Designing an antibody Fv against mouse interleukin-15

The target is mouse interleukin-15: NWIDVRYDLEKIESLIQSIHIDTTLYTDSDFHPSCKVTAMNCFLLELQVILHEYSNMTLNETVRNVLYLANSTLSSNKNVAESGCKECEELEEKTFTEFLQSFIRIVQMFINTS

The starting Fv, with heavy (H:) and light (L:) chains each numbered sequentially: VH: QVQLVQSGAEVKKPGSSVKVSCKASGYTFILYYMHWVRQAPGQGLEWIGVIDPKDGDTAYNQKFKGRATITADKSTSTAYMELSSLRSEDTAVYYCAREGYNFFGYPGTLRVWGQGTLVTVSS VL: QIQLTQSPSSLSASVGDRVTITCSASSSVDDIYWYQQKPGKAPKAWIYKTSALVSGVPSRFSGSGSGTDYTLTISSLQPEDFATYYCQQDDNGPYTFGGGTKVEIK

Here is the predicted structure of the unmutated complex.
Amino acid sequence: NWIDVRYDLEKIESLIQSIHIDTTLYTDSDFHPSCKVTAMNCFLLELQVILHEYSNMTLNETVRNVLYLANSTLSSNKNVAESGCKECEELEEKTFTEFLQSFIRIVQMFINTS
Amino acid sequence: QVQLVQSGAEVKKPGSSVKVSCKASGYTFILYYMHWVRQAPGQGLEWIGVIDPKDGDTAYNQKFKGRATITADKSTSTAYMELSSLRSEDTAVYYCAREGYNFFGYPGTLRVWGQGTLVTVSS
Amino acid sequence: QIQLTQSPSSLSASVGDRVTITCSASSSVDDIYWYQQKPGKAPKAWIYKTSALVSGVPSRFSGSGSGTDYTLTISSLQPEDFATYYCQQDDNGPYTFGGGTKVEIK
């Protein structure tokens, strides 16, 4: 569920205080509610980059758990069609810290509307 | 900027093979499926197959069974499609195309296309 | 393997006309995807999941349908809309494309 996803994202946010992450990720910082499923898919896709660029065991386990929880929760939205939404690569690249902050914000929106 | 840049045009004799390359840039190569699609002159689009660059897993249109081989090289972010036992009806523009929503297995459109590679098979 | 039949194969229309293109599947599919292709160029993704417009696609385009019968509609044809349109499915086995519908200026 999205509450567990938020918890794990906050754990990642804490972990990166001691881990240097210089990767930038495509980030939808101004997502419109009409594109929330598209935006969520972009966040989840971009988060996978961390698994391929870093080898910290705790970070990677937490990222994999976010991806697992979100996959099972988001699958109930697979029939949602959203028009005019940006491709992930049309978004601005942001620092990983900024990416996480935006990611937590969209997860909170999903919590509030469920 | 996301780009797919394909190798140049080829002229081949019947019975030979061709291998077309597709170099990806501007995104994390292993996160997206890569498809190959061809278009004969004046005709429609025909799907050849797909590869998951992460593990090399492939699927093919049964029409091309045994003739098409799709591979990927993670170290150079390059996908390849080889077509063997060429016939004149294999004359076409061959495109690589990246899927837009590869995460979670959601159906995606072919959002990013290479410029195309003309393969001409003539005797 | 699902066959997609597009109709008509070609049409001539004037700027401002309403244009409708159909895509019929040999068996039920969940969604249809549409591509626009101009001569000498690679196809462009245009409509996904039956009715969702790709970013940058003008609002005069719309898609609809379910089961086996799907349509692409242009409410008021513009000069830049002259192209060939292809439908596509990915529900059952390999991706398949319709034969295309060429839209020409009258």

Every structure and binding effect described here is predicted by computation rather than measured.

1. If H:Asn102Glu goes into the binder, is the complex predicted to be more or less stable? Result: Less stable. H:Asn102, in CDR-H3, has no steady partner, and glutamate only grazes the target's Leu45 and Gln48 (target residues carry no prefix). L:Lys49 gains a hydrogen bond to the Val80 backbone, but H:Tyr32 loses its bond to Glu89. Added negative charge may suit this glutamate-rich site poorly.

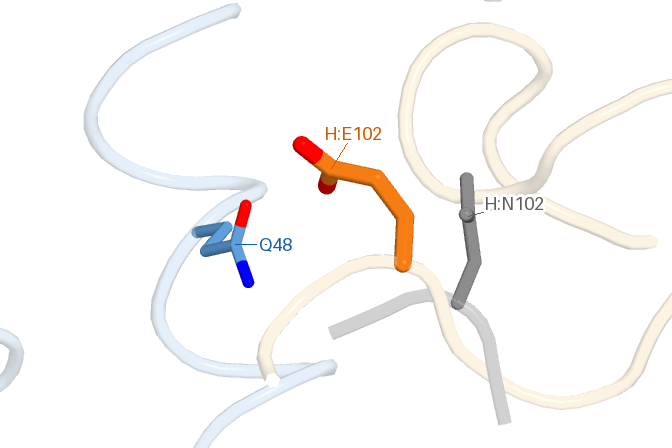
H:Asn102Glu beside Gln48, with the old side chain gray, the new one orange and the target blue. Here and below, any dashes link polar atoms that lie close in one sampled model; a bond that most other predictions lack is treated as absent in the text.

2. Does H:Tyr32Arg + H:Tyr101Asn + H:Tyr106Arg reduce the binder's predicted hold on the target? Result: No, the hold is about the same, and the starting design stays. In CDR-H1, H:Arg32 turns a hydrogen bond with Glu89 into a salt bridge but leaves Leu45. In CDR-H3, H:Asn101 trades packing against Thr38 and Asn41 for a hydrogen bond to Asn41 and contact with Leu45 and Cys88, while H:Arg106 loses Lys78. Gains and losses may cancel.

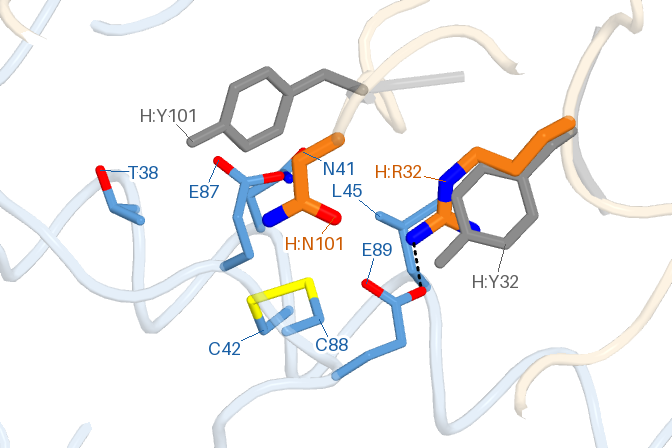
H:Tyr101Asn and H:Tyr32Arg among Asn41, Leu45, Cys88 and Glu89.

3. Is H:Leu31Phe + H:Phe103Trp + H:Tyr106Gly positive, negative or null for predicted affinity? Result: Negative. In CDR-H1, H:Phe31 adds Leu45 and Val49 to the existing Gln48 contact. However, H:Trp103 in CDR-H3 abandons Leu44, Leu45 and Leu67 for Gln48, and H:Gly106 gives up Lys78. Leaving that hydrophobic leucine cluster is a plausible cost, though no replacement is isolated here.

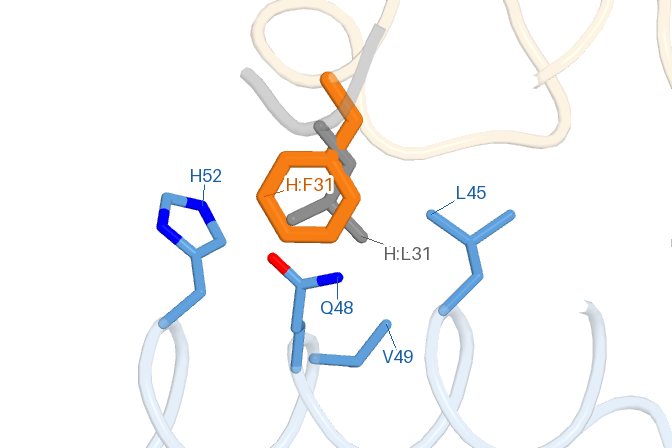
H:Leu31Phe with Leu45, Gln48, Val49 and His52.

4. In modelled binding, is H:Ile30Gln + L:Tyr48Thr + L:Ser51Asn an improvement or a regression over the running best? Result: Neither; it performs on par and is set aside. In CDR-H1, glutamine only brushes His52, where isoleucine rests firmly. Framework L:Thr48 loses tyrosine's hydrogen bond to the Glu82 backbone, and L:Asn51 in CDR-L2 remains marginal beside Ser83. New contacts, including H:Leu31 with His52 and H:Tyr101 with Cys88, may compensate.

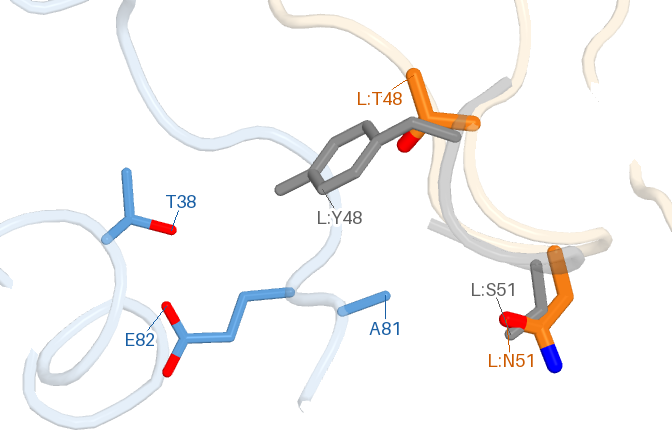
L:Tyr48Thr and L:Ser51Asn with Thr38, Ala81 and Glu82.

5. Is predicted binding impaired by H:Tyr101Ser + H:Phe103Met + H:Phe104His? Result: Yes, severely. The original CDR-H3 rings cover Thr38, Asn41, Asn71 and a run of target leucines. With smaller, more flexible or more polar side chains, the binder cannot be placed reliably, so its new contacts are unknown. The rings seem to matter as a group.

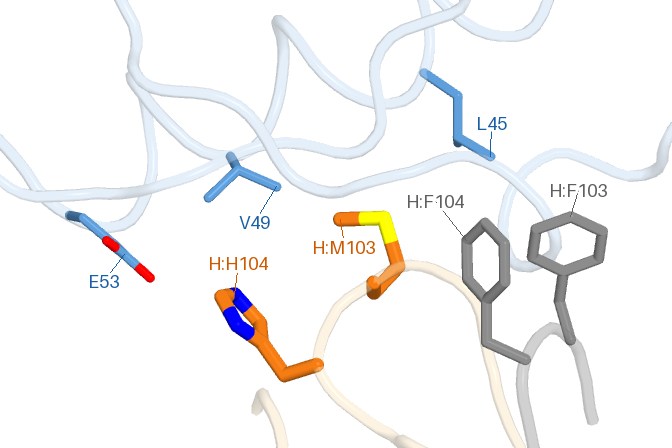
H:Phe103Met and H:Phe104His with Leu45, Val49 and Glu53, the old binder laid onto the new pose.

6. Could you say whether H:Tyr106Leu is a favourable change for predicted binding? Result: Yes, slightly, and it becomes the running best. Leucine lies against Lys78 as tyrosine does, so that contact needs neither a ring nor a hydroxyl. Elsewhere H:Leu31 loses Gln48. The contacts do not explain the small gain.

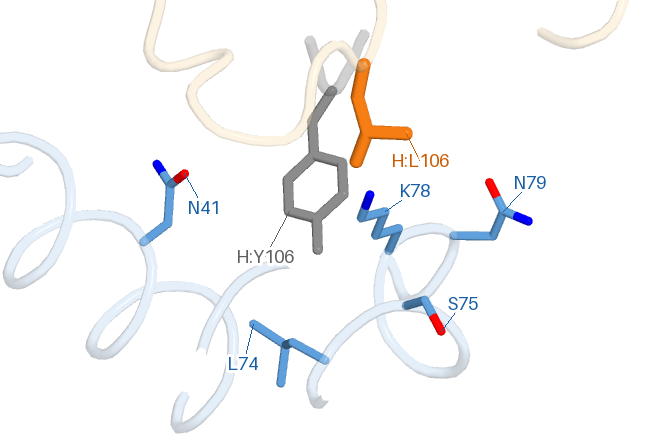
H:Tyr106Leu near Leu74, Lys78 and Asn79.

7. With H:Lys54Leu + H:Phe103Tyr + H:Phe104Tyr, is the modelled complex more or less stable? Result: Less stable. H:Leu54 in CDR-H2 firms up a faint contact with His52. H:Tyr103 keeps phenylalanine's partners and adds a hydrogen bond to Asn71. H:Tyr104 bonds to the Leu74 backbone but stops packing against Asn41 and Lys78. Burying a hydroxyl means stripping away its water, a cost the new bonds may not repay.

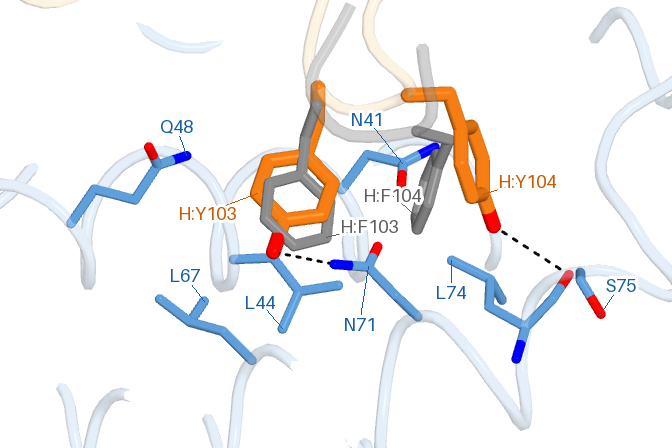
H:Phe103Tyr and H:Phe104Tyr among Leu44, Leu67, Asn71 and Leu74.

8. Does H:Lys54Leu + H:Phe103Tyr + L:Leu53Arg loosen the predicted hold? Result: Yes, slightly. H:Leu54, like the lysine, only skims the target. H:Tyr103 exchanges Asn71 for Leu45 and hydrogen bonds to Gln48, while neighbouring H:Phe104 loses Leu74. In CDR-L2, L:Arg53 keeps the bonds to Ser83 and Gly84, which use its backbone and so need not depend on the side chain. The loss cannot be assigned to one replacement.

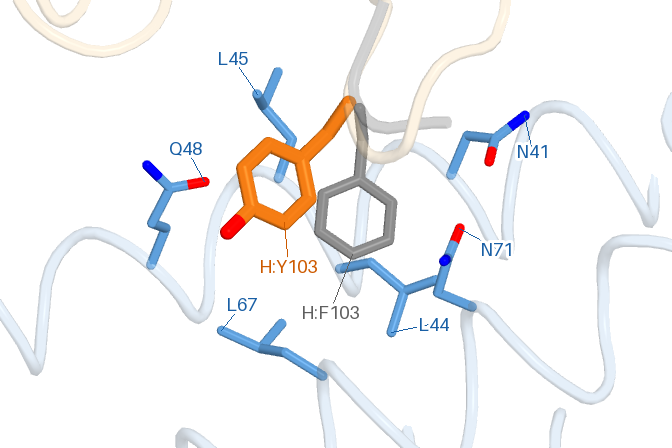
H:Phe103Tyr with Leu44, Leu45, Gln48 and Leu67.

9. How would you rate H:Thr109Asn for computed affinity: positive, negative or null? Result: Null, so threonine stays. Neither side chain at this CDR-H3 position touches the target steadily. Elsewhere H:Leu31 regains Gln48 and the H:Phe103 backbone bonds to Asn41, while H:Tyr101 loses Leu45, with no evident net effect.

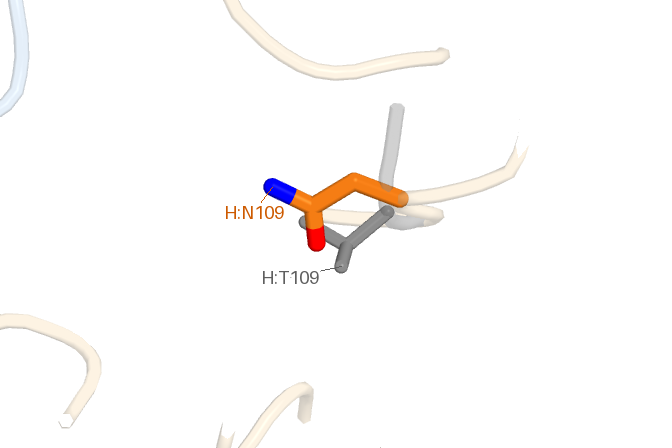
H:Thr109Asn, with no target residue close enough to draw.

10. Is H:Phe104Tyr + H:Gly105Thr + H:Leu106Gly an improvement or a regression in predicted binding? Result: Probably a regression. H:Tyr104 leaves Leu44, reaches Val37 and bonds to the Asn77 backbone. H:Thr105 takes over the Lys78 contact that H:Gly106 surrenders, and H:Phe103 loses Leu67. The loop may be trading away useful hydrophobic packing.

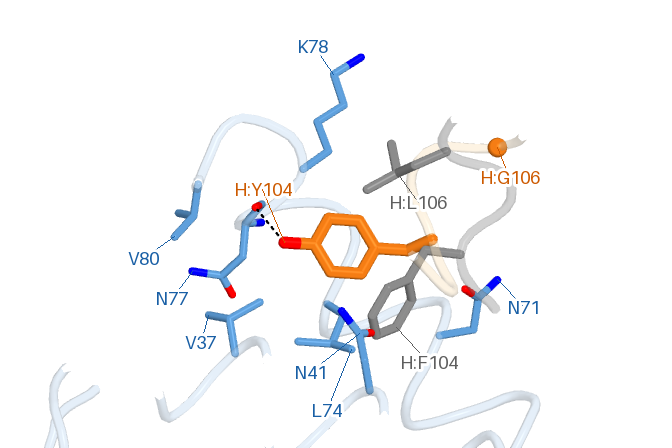
H:Phe104Tyr and H:Leu106Gly with Val37, Leu74, Asn77 and Lys78.

11. Is modelled binding impaired by H:Phe104Tyr alone? Result: Yes, impaired. Tyrosine forms hydrogen bonds to Asn71 and to the backbone at Asn71, Ser72 and Ser75, yet loses phenylalanine's packing against Asn41 and Leu44. One added hydroxyl is the only change, which suggests that this position prefers a plain hydrophobic ring even when polar partners are available.

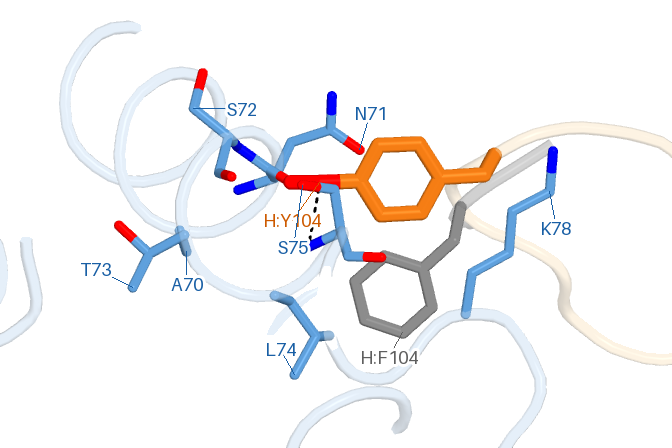
H:Phe104Tyr beside Asn71, Ser72, Leu74 and Ser75.

12. Would you expect H:Tyr101Asn + H:Thr109Asn + L:Pro94Tyr to be favourable for binding? Result: Yes, it is predicted to be slightly favourable, and all three join the running best. The smaller H:Asn101 keeps Leu45 and packs against Cys88 in place of Asn41, and H:Leu31 recovers Gln48. H:Asn109 and L:Tyr94, in CDR-L3, make no steady target contact, like the residues they replace. H:Asn101 is the only newcomer at the interface, but that does not prove it responsible.

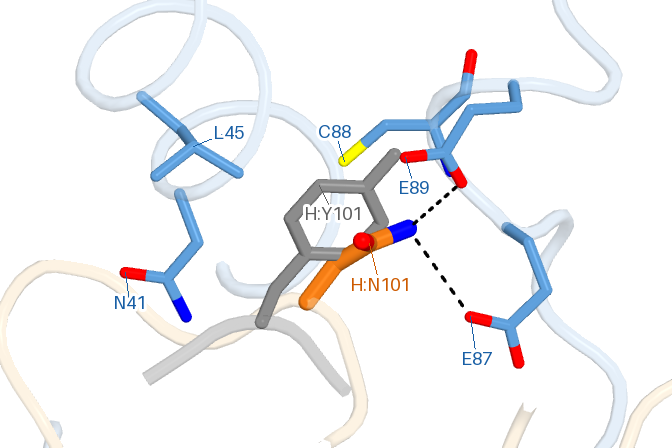
H:Tyr101Asn among Asn41, Leu45, Glu87, Cys88 and Glu89.

13. If H:Leu31Tyr + L:Lys49Val + L:Ser55Gly goes in, is the computed complex more or less stable? Result: Far less stable. In the running best, H:Leu31 rests on Leu45 and Gln48. In CDR-L2, L:Lys49 lies against Asn79 and Ala81, and L:Ser55 brushes the stretch around Gly84. The variant has no dependable pose, so we cannot tell which replacement does the damage.

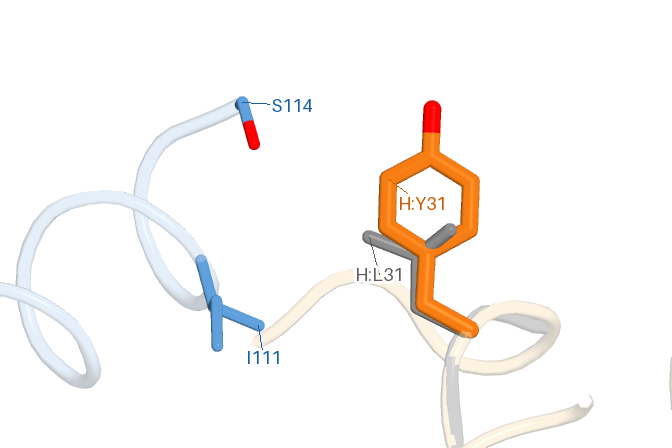
H:Leu31Tyr with Ile111 and Ser114, the old binder laid onto the new pose.

14. On the present running best, does H:Asn102Glu reduce the predicted hold? Result: Yes, greatly. Asparagine only grazes Asn41, yet with glutamate no trustworthy arrangement of the complex emerges. As in design 1, an acid seems unwelcome, perhaps through repulsion or the cost of burying its charge. A position with little contact can still restrict the chemistry it accepts.

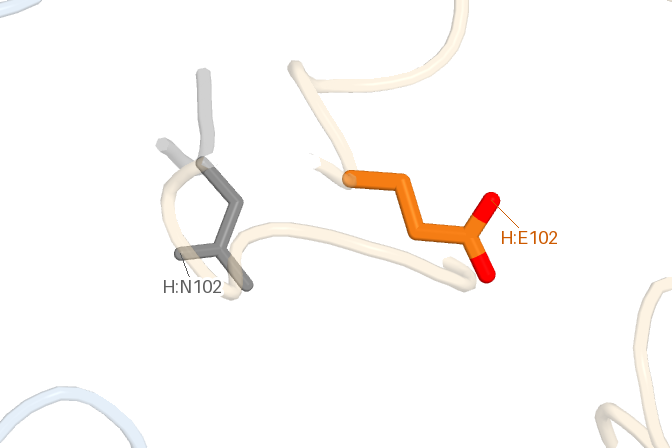
H:Asn102Glu, the old binder laid onto the new pose, with no target residue near enough to draw.

15. Is H:Tyr32Arg alone positive, negative or null for predicted affinity? Result: Positive, and it is carried forward. Arginine keeps the packing against Leu45 and replaces the hydrogen bond to Glu89 with a salt bridge, while H:Leu31 gains Val49. A long nonpolar stem with a positive tip plausibly suits a leucine beside an acid. In design 2, the missing Leu45 contact or the accompanying replacements may mask this benefit.

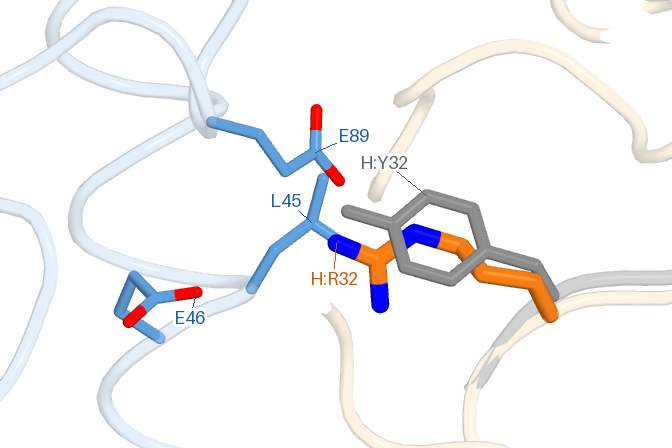
H:Tyr32Arg with Leu45, Glu46 and Glu89.

16. In computed binding, is H:Leu31Phe + H:Arg32Tyr + H:Phe103Tyr an improvement or a regression? Result: A large regression. H:Phe31 keeps Gln48 and Val49, but H:Tyr32 reduces the Glu89 salt bridge to a hydrogen bond. H:Tyr103 turns to Gln48, leaving Leu45, Leu67 and Asn71, and H:Asn101 loses its bonds to Glu87 and Glu89. Undoing design 15 probably explains part of the drop, and poorer coverage of the leucines may add to it.

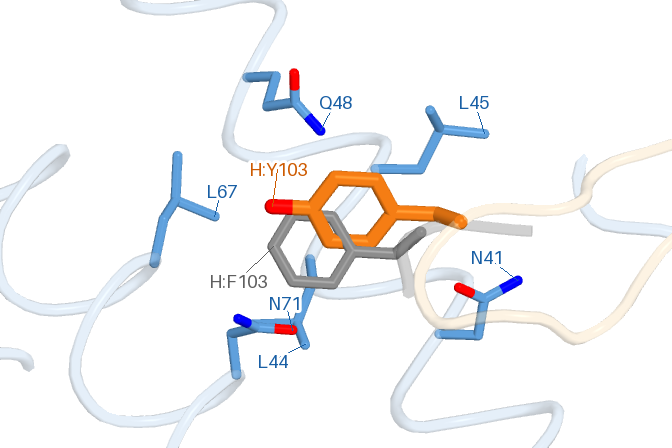
H:Phe103Tyr among Leu44, Leu45, Gln48, Leu67 and Asn71.

17. Is predicted binding impaired by H:Asn101Leu + H:Asn102Ser + L:Tyr48Ser? Result: Yes, probably. H:Leu101 packs more broadly, adding Thr38 and Cys42, but its side chain cannot hydrogen bond to Glu87 and Glu89. H:Ser102 stays peripheral, and L:Ser48 loses the bond to the Glu82 backbone. H:Phe103 also slides off Leu44, Leu45 and Asn71. Either the lost polar bonds or the shifted ring could be responsible.

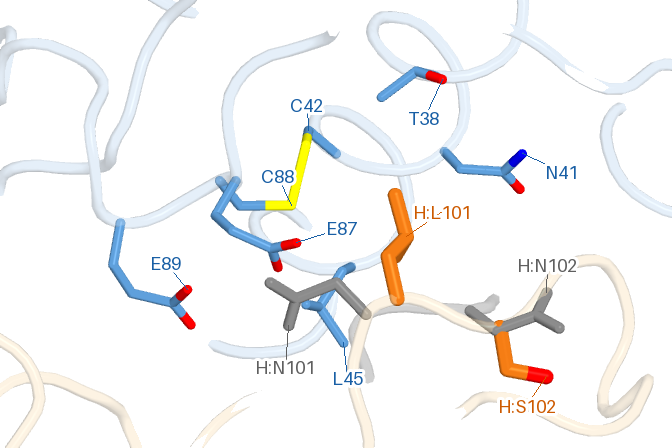
H:Asn101Leu and H:Asn102Ser with Thr38, Asn41, Cys42, Glu87 and Glu89.

18. Could you say whether H:Leu106Gly is favourable for modelled binding? Result: Neutral, and leucine stays. Glycine has no side chain to lay against Lys78, and H:Leu31 also loses Val49. The Lys78 contact therefore looks dispensable, so the gain in design 6 may owe more to removing tyrosine than to adding leucine.

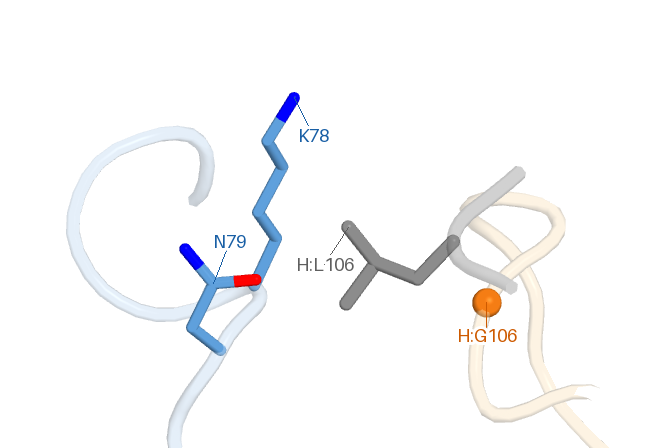
H:Leu106Gly beside Lys78 and Asn79.

The overall best is design 15, carrying H:Tyr32Arg + H:Tyr101Asn + H:Tyr106Leu + H:Thr109Asn + L:Pro94Tyr. It is predicted to bind far better than the start, with moderate confidence in its modelled interface.

Its sequence: VH: QVQLVQSGAEVKKPGSSVKVSCKASGYTFILRYMHWVRQAPGQGLEWIGVIDPKDGDTAYNQKFKGRATITADKSTSTAYMELSSLRSEDTAVYYCAREGNNFFGLPGNLRVWGQGTLVTVSS VL: QIQLTQSPSSLSASVGDRVTITCSASSSVDDIYWYQQKPGKAPKAWIYKTSALVSGVPSRFSGSGSGTDYTLTISSLQPEDFATYYCQQDDNGYYTFGGGTKVEIK

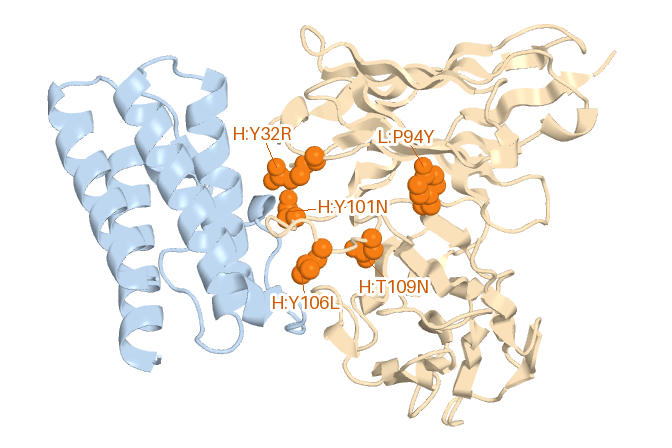
The whole final complex, with the target pale blue, the binder pale orange and side chains that differ from the start as orange spheres.

What, then, does this target want? At Glu87 and Glu89, the predictions favour positive charges and hydrogen bond donors. H:Arg32 and H:Arg98 pair with Glu89, H:Arg111 pairs with Glu87, and H:Asn101 bonds to both, with arginine at H:32 the clearest single gain. Over Leu44, Leu45 and Leu67 they favour phenylalanine at H:103. They also prefer phenylalanine to tyrosine at H:104, although it is not among the final design's main contacts.

Around this core, the favoured design keeps aliphatic H:Ile30 and H:Leu31 against His52, Gln48 and Val49. The light chain holds the loop from Asn79 to Gly84 through L:Tyr48, L:Lys49, L:Ala52, L:Ser55 and the L:Leu53 backbone. H:106 accepts either leucine or glycine.

The predictions argue against glutamate at H:102, tyrosine at H:104 and combinations that replace H:Phe103 or draw it off the leucines. Extra hydrogen bonds at those two rings bring no predicted gain in any design tried.